Substitutions in a nanobody against an SRPBCC family protein

The target was an SRPBCC family protein from a Bacteroidota bacterium: MRNLAEETILLPISIKKVYSLLSNLKNYKKLLKKHTKEWKFDGDVCSFIYDGSTFTQLKMYENKLNEKIVVGTFGNNSVDFDMELLFFDLGKEGTNFKMIIKADMNPIMASMASSAMEELQKHFIQGLKKELGLPSEEEKK

The starting nanobody was: QVQLVESGGGLVQAEGSLRLSCLVSGDVPRIYRMGWYRQAPGKQREFVARIDQFGDTDYADSVRGRFTISKDNSKKTLYLQMGSLQPEDTAVYYCRLRSSDSYWGQGTQVTVSS

The predicted pose of the binder on its target:
Amino acid sequence: MRNLAEETILLPISIKKVYSLLSNLKNYKKLLKKHTKEWKFDGDVCSFIYDGSTFTQLKMYENKLNEKIVVGTFGNNSVDFDMELLFFDLGKEGTNFKMIIKADMNPIMASMASSAMEELQKHFIQGLKKELGLPSEEEKK
Amino acid sequence: QVQLVESGGGLVQAEGSLRLSCLVSGDVPRIYRMGWYRQAPGKQREFVARIDQFGDTDYADSVRGRFTISKDNSKKTLYLQMGSLQPEDTAVYYCRLRSSDSYWGQGTQVTVSS
């Protein structure tokens, strides 16, 4: 497994709120709304088309209260990856949130995929901040 | 430490069948999914079949309808039932386990003669 993208951010929001939002796959549509279409939800699976052409199906493989969520690809996807979401309680200062996008790729394929996965991560985090009522850095440098 | 040991490979005639096994041993954290991959000489390793922790399965188009993946959690064993084998199925078959990390077996040779 290789880390294709990794980001840690401080969210001035309680860990219960951040975790609760992310522990429900239905909320992921709101996070990625600008970059996805054709969302479907069937039990524990969601599917969508990312960035105009990439069919993606996701399942939640681990869901540990206020600590860890693992969402990974399922079925016949263009890219096989996992998103590992880690939560650390900072009390009154909020939540330390870490997101890791992981794939089992050779170094050449990983190098080619890293830019796309970093953009996916950026879109996800921007959507997360927006849903939490926080400033988004979507167009800033 | 996690170890994956494949077995059940061998030589078989076209249209024949084989059953591959993968024994999982060691201190394994939560398993998200397991699968079979194969590599023919001079080619890249390719996906064959996958089963996740919920029992849901997925197959490469080239093997769909001919191969069946299954698991026995009590025996810590992953299986691949291969039917209607063709010379193009000749490869080294690898077991893969995905948890927070990815683990591979050493492979078992399958040779399909015409």

All structures and effects on binding were computed, not measured.

The first mutant had leucine in place of Phe54, a CDR2 residue that lay against the target's Lys59 and Tyr61. It scored far below the starting nanobody, which remained the template. Leucine only grazed target Asp44 and Lys59, so the lost ring packing on Tyr61 was probably the cost.

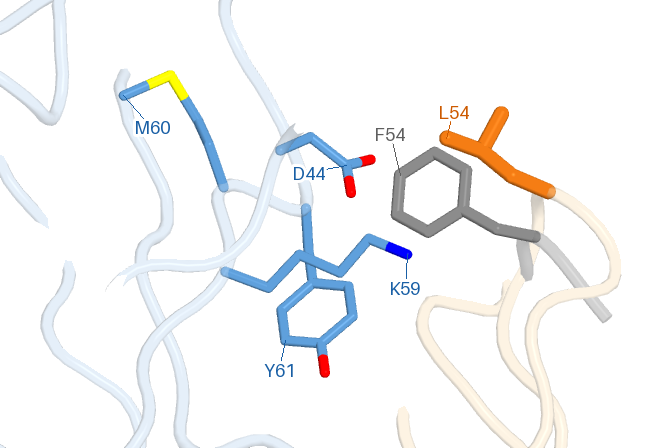
Leucine in place of Phe54 near target Asp44, Lys59 and Tyr61, with the old side chain gray, the new one orange and target residues blue. Only one of the repeated predictions is pictured each time, with dashes for its possible hydrogen bonds; the text goes by what most predictions agree on, which may be fewer bonds.

Next came methionine in place of Arg30, glycine in place of Tyr32, tyrosine in place of Arg33 and aspartate in place of Ser99. The first three, in CDR1, had covered target Tyr61, Glu62 and Val70 and paired with Asp80 and Asp82; Ser99 had only brushed Asp82. The mutant scored far below the template. It could not be placed reliably, plausibly because ring packing and charge pairing went together.

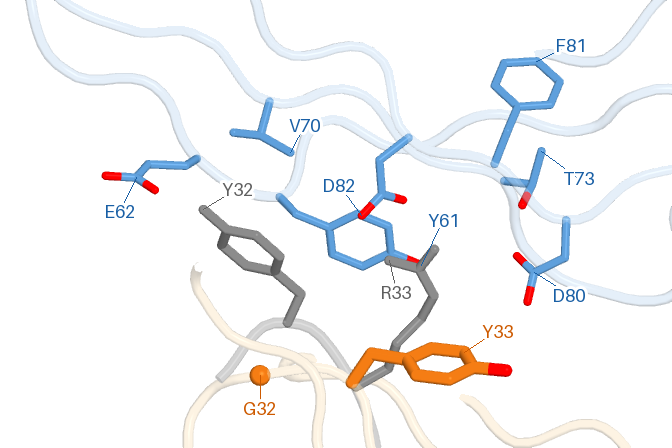
Tyrosine in place of Arg33 and glycine in place of Tyr32, overlaid on the template's pose near target Tyr61, Glu62, Asp80 and Asp82.

Glutamate in place of Tyr32 changed a residue that rested on target Tyr61, Glu62 and Val70 and hydrogen-bonded to Glu62. This scored far below the template. The glutamate found no lasting contact, and the binder's Arg30, Arg33 and Arg50 each lost an interaction. An acid probably suited the neighborhood of Glu62 poorly.

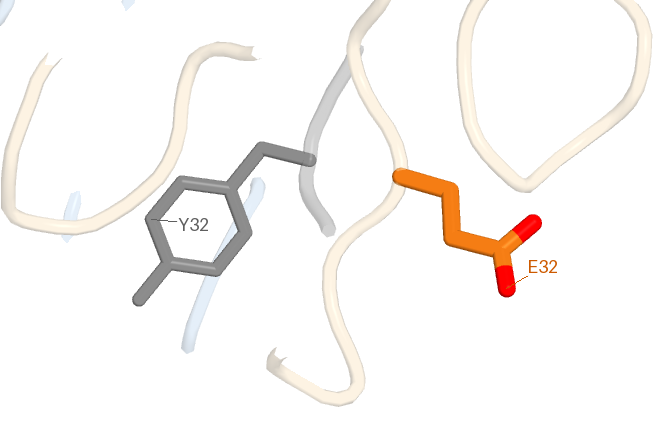
Glutamate in place of Tyr32, with the template overlaid on the new pose.

Glycine in place of Asp56 was paired with aspartate in place of Ser100, in CDR3. Asp56 had formed a salt bridge with target Lys59 and touched Phe74, while the serine's backbone bonded to target Lys102. The pair scored below the template. Glycine made no stable contact, and CDR2 lost its packing on target Tyr61. Asp100 kept the backbone bond and paired with target Lys68, but nearby Glu62 and Glu84 may have repelled it.

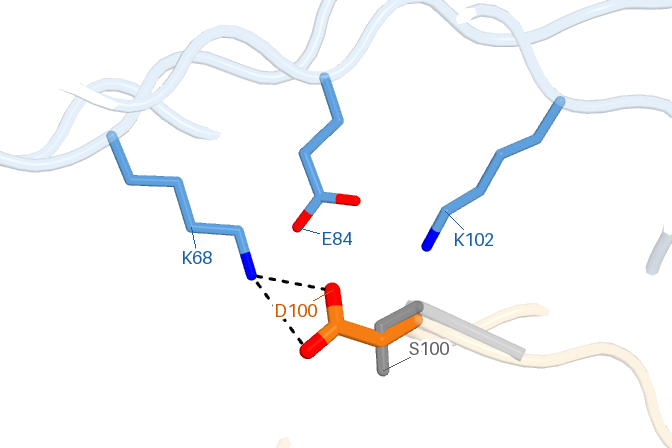
Aspartate in place of Ser100, with target Lys68, Glu84 and Lys102.

With asparagine in place of Arg30, which had leaned on target Glu62, the nanobody scored about level with the template, and the substitution was not kept. Asparagine hardly reached Glu62, suggesting that this contact mattered little.

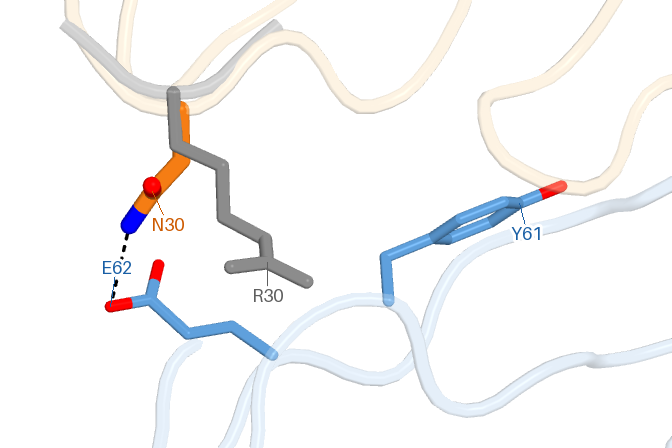
Asparagine in place of Arg30, beside target Tyr61 and Glu62.

Another mutant combined lysine in place of Arg30, glycine in place of both Asp56 and Arg96, and valine in place of Ser100. Arg96, in CDR3, had paired with target Asp80 and Asp104; the others had touched Glu62, Lys59, Phe74 and Lys102. It scored far below the template. The new residues made glancing contacts at most, and CDR2 no longer packed on target Tyr61. These losses apparently outweighed gains such as binder Phe47 meeting target Gly75 and Asn76.

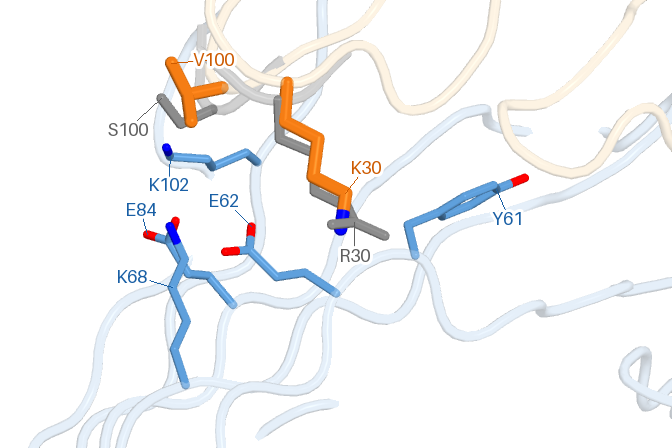
Valine in place of Ser100 and lysine in place of Arg30, with target Tyr61, Glu62, Lys68 and Lys102.

Phenylalanine in place of Tyr32 removed just the hydroxyl from the residue bonded to target Glu62. The result scored far below the template, and no dependable pose emerged. The ring alone seemed insufficient, pointing to the hydrogen bond as an anchor.

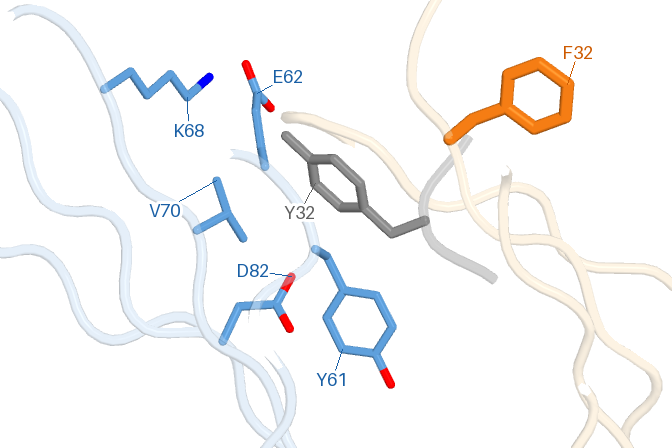
Phenylalanine in place of Tyr32, near target Tyr61, Glu62 and Val70.

Tyrosine in place of Asp56 altered the contact with target Lys59 and Phe74. This mutant scored far below the template, and its position on the target was uncertain. The bulky ring may have been hard to accommodate.

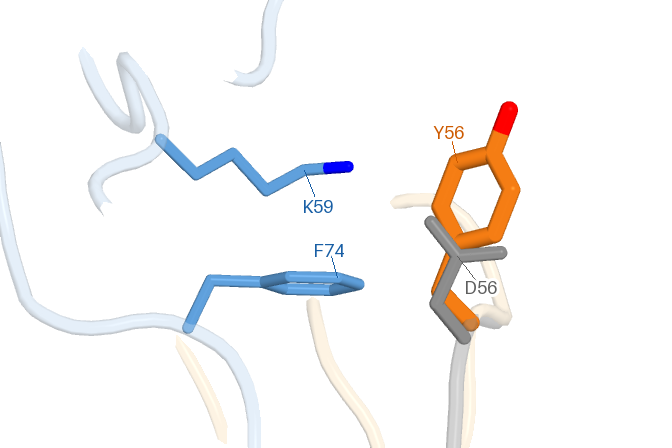
Tyrosine in place of Asp56, beside target Lys59 and Phe74.

Leucine in place of Tyr32, the partner of target Glu62, came with valine in place of Ser102, which had touched target Met1 and hydrogen-bonded to Asp104. Together they scored far below the template, with no convincing pose. Both substitutions removed hydroxyls, and either could have been responsible.

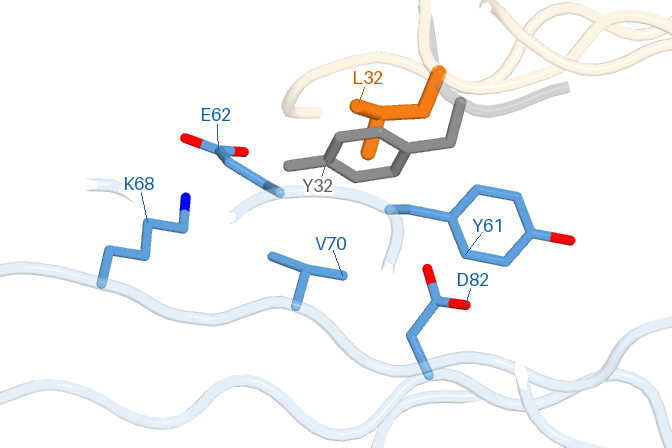
Leucine in place of Tyr32, near target Tyr61, Glu62 and Val70.

The next mutant carried leucine in place of Arg30, asparagine in place of both Gln53 and Asp58, and aspartate in place of Gly55. On the target, Arg30 had touched Glu62, Gln53 Tyr61 and Asp58 Gly75, while Gly55 had no regular partner. It scored above the template and replaced it. Leu30 still met target Glu62, Asn53 kept a hydrogen bond to the Tyr61 backbone, and Asp55 stayed free. Asn58 covered target Phe74 and Gly75, and binder Phe47 reached Asn76, although positions 53 and 54 stopped packing on Tyr61. A closer fit to the target's Phe74 loop may have helped, but no substitution was isolated.

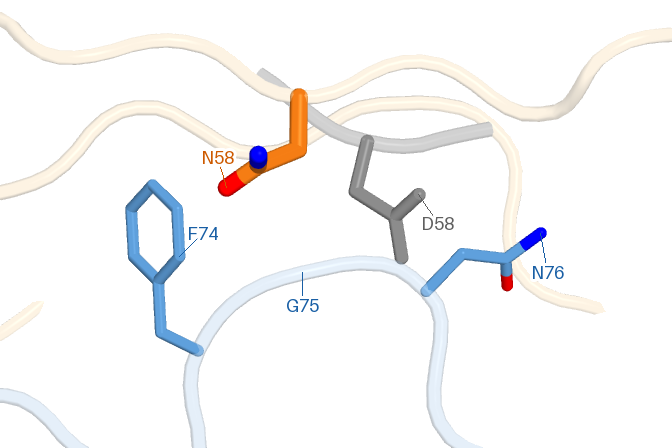
Asparagine in place of Asp58, with target Phe74, Gly75 and Asn76.

Onto this template went alanine in place of Arg33, leucine in place of both Asp52 and Phe54, and aspartate in place of Asn58. Arg33 had paired with target Asp80 and Asp82, Asp52 and Phe54 had engaged target Lys59, and Asn58 the Phe74 loop. The combination scored far below the template. No trustworthy pose remained, perhaps because salt bridges were removed from both CDR1 and CDR2.

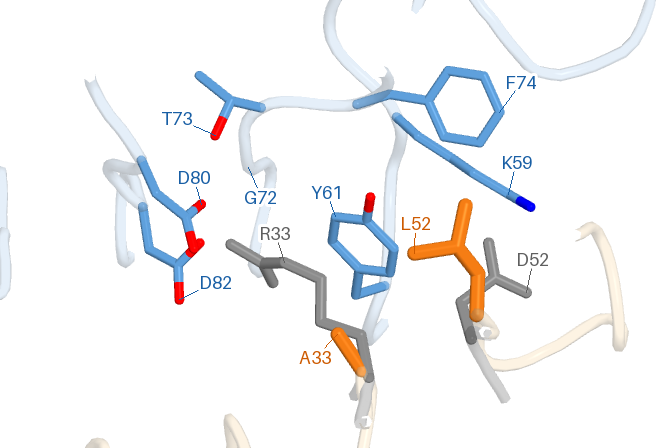
Alanine in place of Arg33 and leucine in place of Asp52, overlaid on the template's pose near target Lys59, Tyr61, Asp80 and Asp82.

Asparagine in place of Phe54 and glutamine in place of Arg98 were combined with aspartate in place of both Asn58 and Ser100. Arg98 had bridged to target Asp80 and Asp82; the others had met Lys59, the Phe74 loop and Lys102. This scored far below the template. Asp58 gained a bond to target Asn76, but Gln98 disengaged, the binder's Arg33 and Arg96 lost Asp80, and Asp100 again approached the target's glutamates. Poorer charge matching was the likely cause.

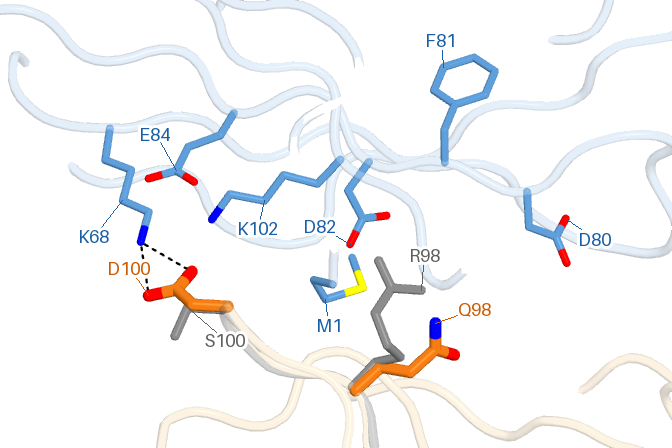
Aspartate in place of Ser100 and glutamine in place of Arg98, with target Lys68, Asp80, Asp82 and Glu84.

Then came phenylalanine in place of Tyr32, histidine in place of Asn53, proline in place of Phe54 and lysine in place of Arg98, residues whose target partners included Glu62, Tyr61, Lys59 and Asp80, respectively. The mutant scored far below the template and lacked a clear pose. Losing the tyrosine hydroxyl might have sufficed, as it had earlier.

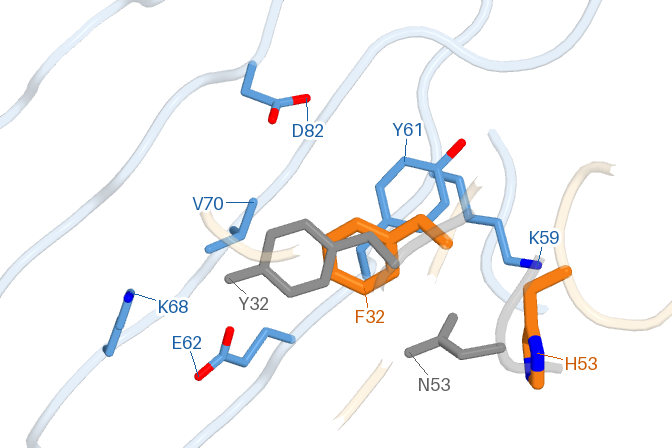
Phenylalanine in place of Tyr32 and histidine in place of Asn53, near target Lys59, Tyr61 and Glu62.

A further mutant had leucine in place of Arg33, tryptophan in place of Asn53, isoleucine in place of Asp101 and arginine in place of Ser102. Between them, the old residues had contacted target Tyr61, Asp80, Asp82, Met1 and Asp104. It scored far below the template. Its placement was unresolved, with lost salt bridges and added bulk both plausible causes.

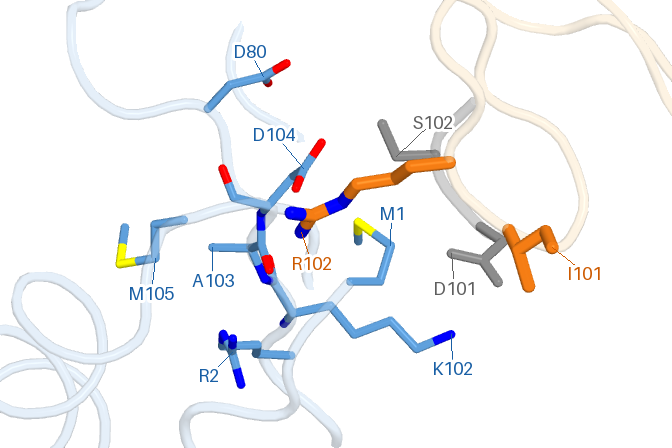
Arginine in place of Ser102 and isoleucine in place of Asp101, overlaid on the template's pose near target Met1, Lys102 and Asp104.

Leucine in place of Phe54, which now rested only on target Lys59, was joined by asparagine in place of Arg96, the partner of target Asp80 and Asp104. Scoring above the template, this mutant took over that role. Leu54 settled against target Asp44 and Lys59, Asn96 merely skimmed Asp104, and binder Ser100 gained a hydrogen bond to target Lys68. Leucine may have been acceptable this time because position 54 had already left Tyr61, though neither substitution could be credited alone.

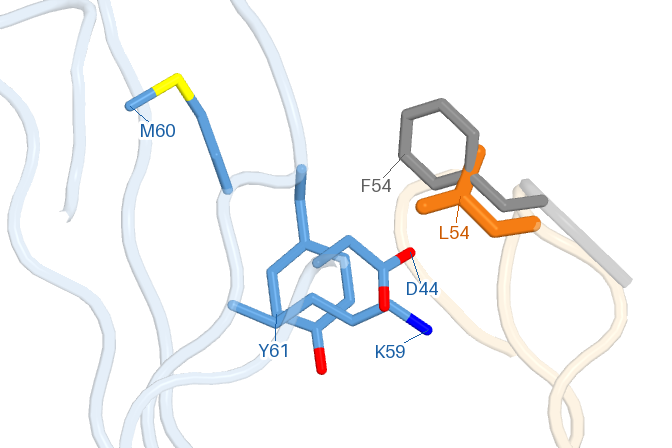
Leucine in place of Phe54, with target Asp44, Lys59 and Tyr61.

Glycine in place of Asp56 was then tried by itself. The aspartate still engaged target Lys59 and Phe74, but now also lay near target Asp44. The mutant scored above the template and was kept. Glycine only brushed Lys59 and Phe74, and binder Leu54 slipped off Lys59. Relief of repulsion from Asp44 probably outweighed the lost salt bridge; the earlier Gly56 mutants had other substitutions and came from a template without that close approach.

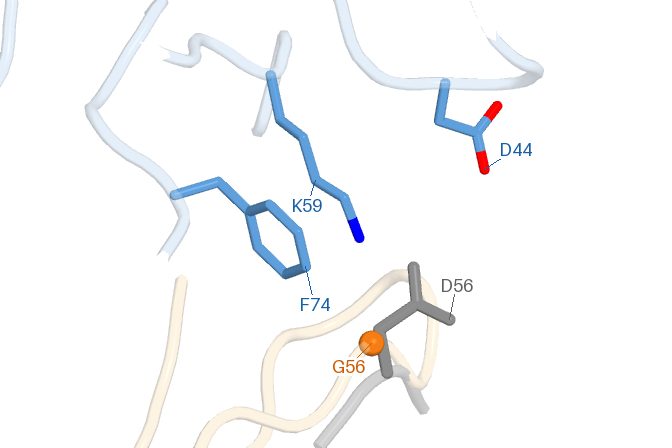
Glycine in place of Asp56, near target Asp44, Lys59 and Phe74.

This last mutant was the best overall, scoring far above the start with a confidently predicted interface. It carried Leu30, Asn53, Leu54, Asp55, Gly56, Asn58 and Asn96: QVQLVESGGGLVQAEGSLRLSCLVSGDVPLIYRMGWYRQAPGKQREFVARIDNLDGTNYADSVRGRFTISKDNSKKTLYLQMGSLQPEDTAVYYCNLRSSDSYWGQGTQVTVSS

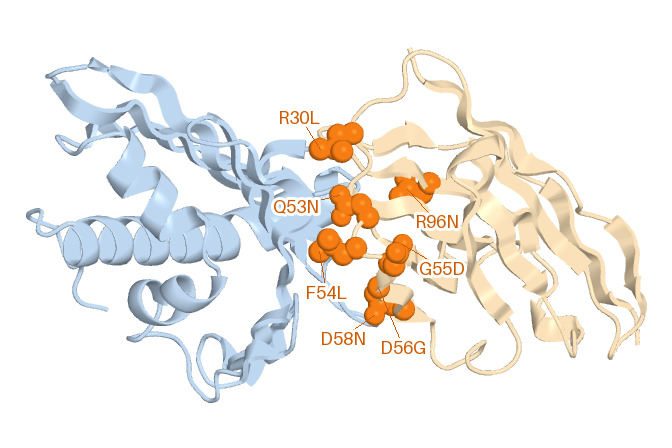
The final complex, with the target pale blue, the binder pale orange and side chains that differ from the start as orange spheres.

The predictions favored a binder with tyrosine at 32, its ring on target Tyr61 and Val70 and its hydroxyl available to Glu62. They also favored arginines at 33 and 98 facing target Asp80 and Asp82, Asp52 against target Lys59, and small polar serines at 100 and 102 for target Lys68 and Asp104, although these positions were only changed in combination. Asparagines at 53 and 58 suited the target backbone at Tyr61 and Gly75. Position 30 was tolerant, arginine at 96 was dispensable, and the preferred hydrophobic residue at 54 depended on context. The things to avoid were replacing Tyr32, adding bulk at 56, and putting binder acids beside target acids, as at 56 near Asp44 or 100 near Glu62 and Glu84.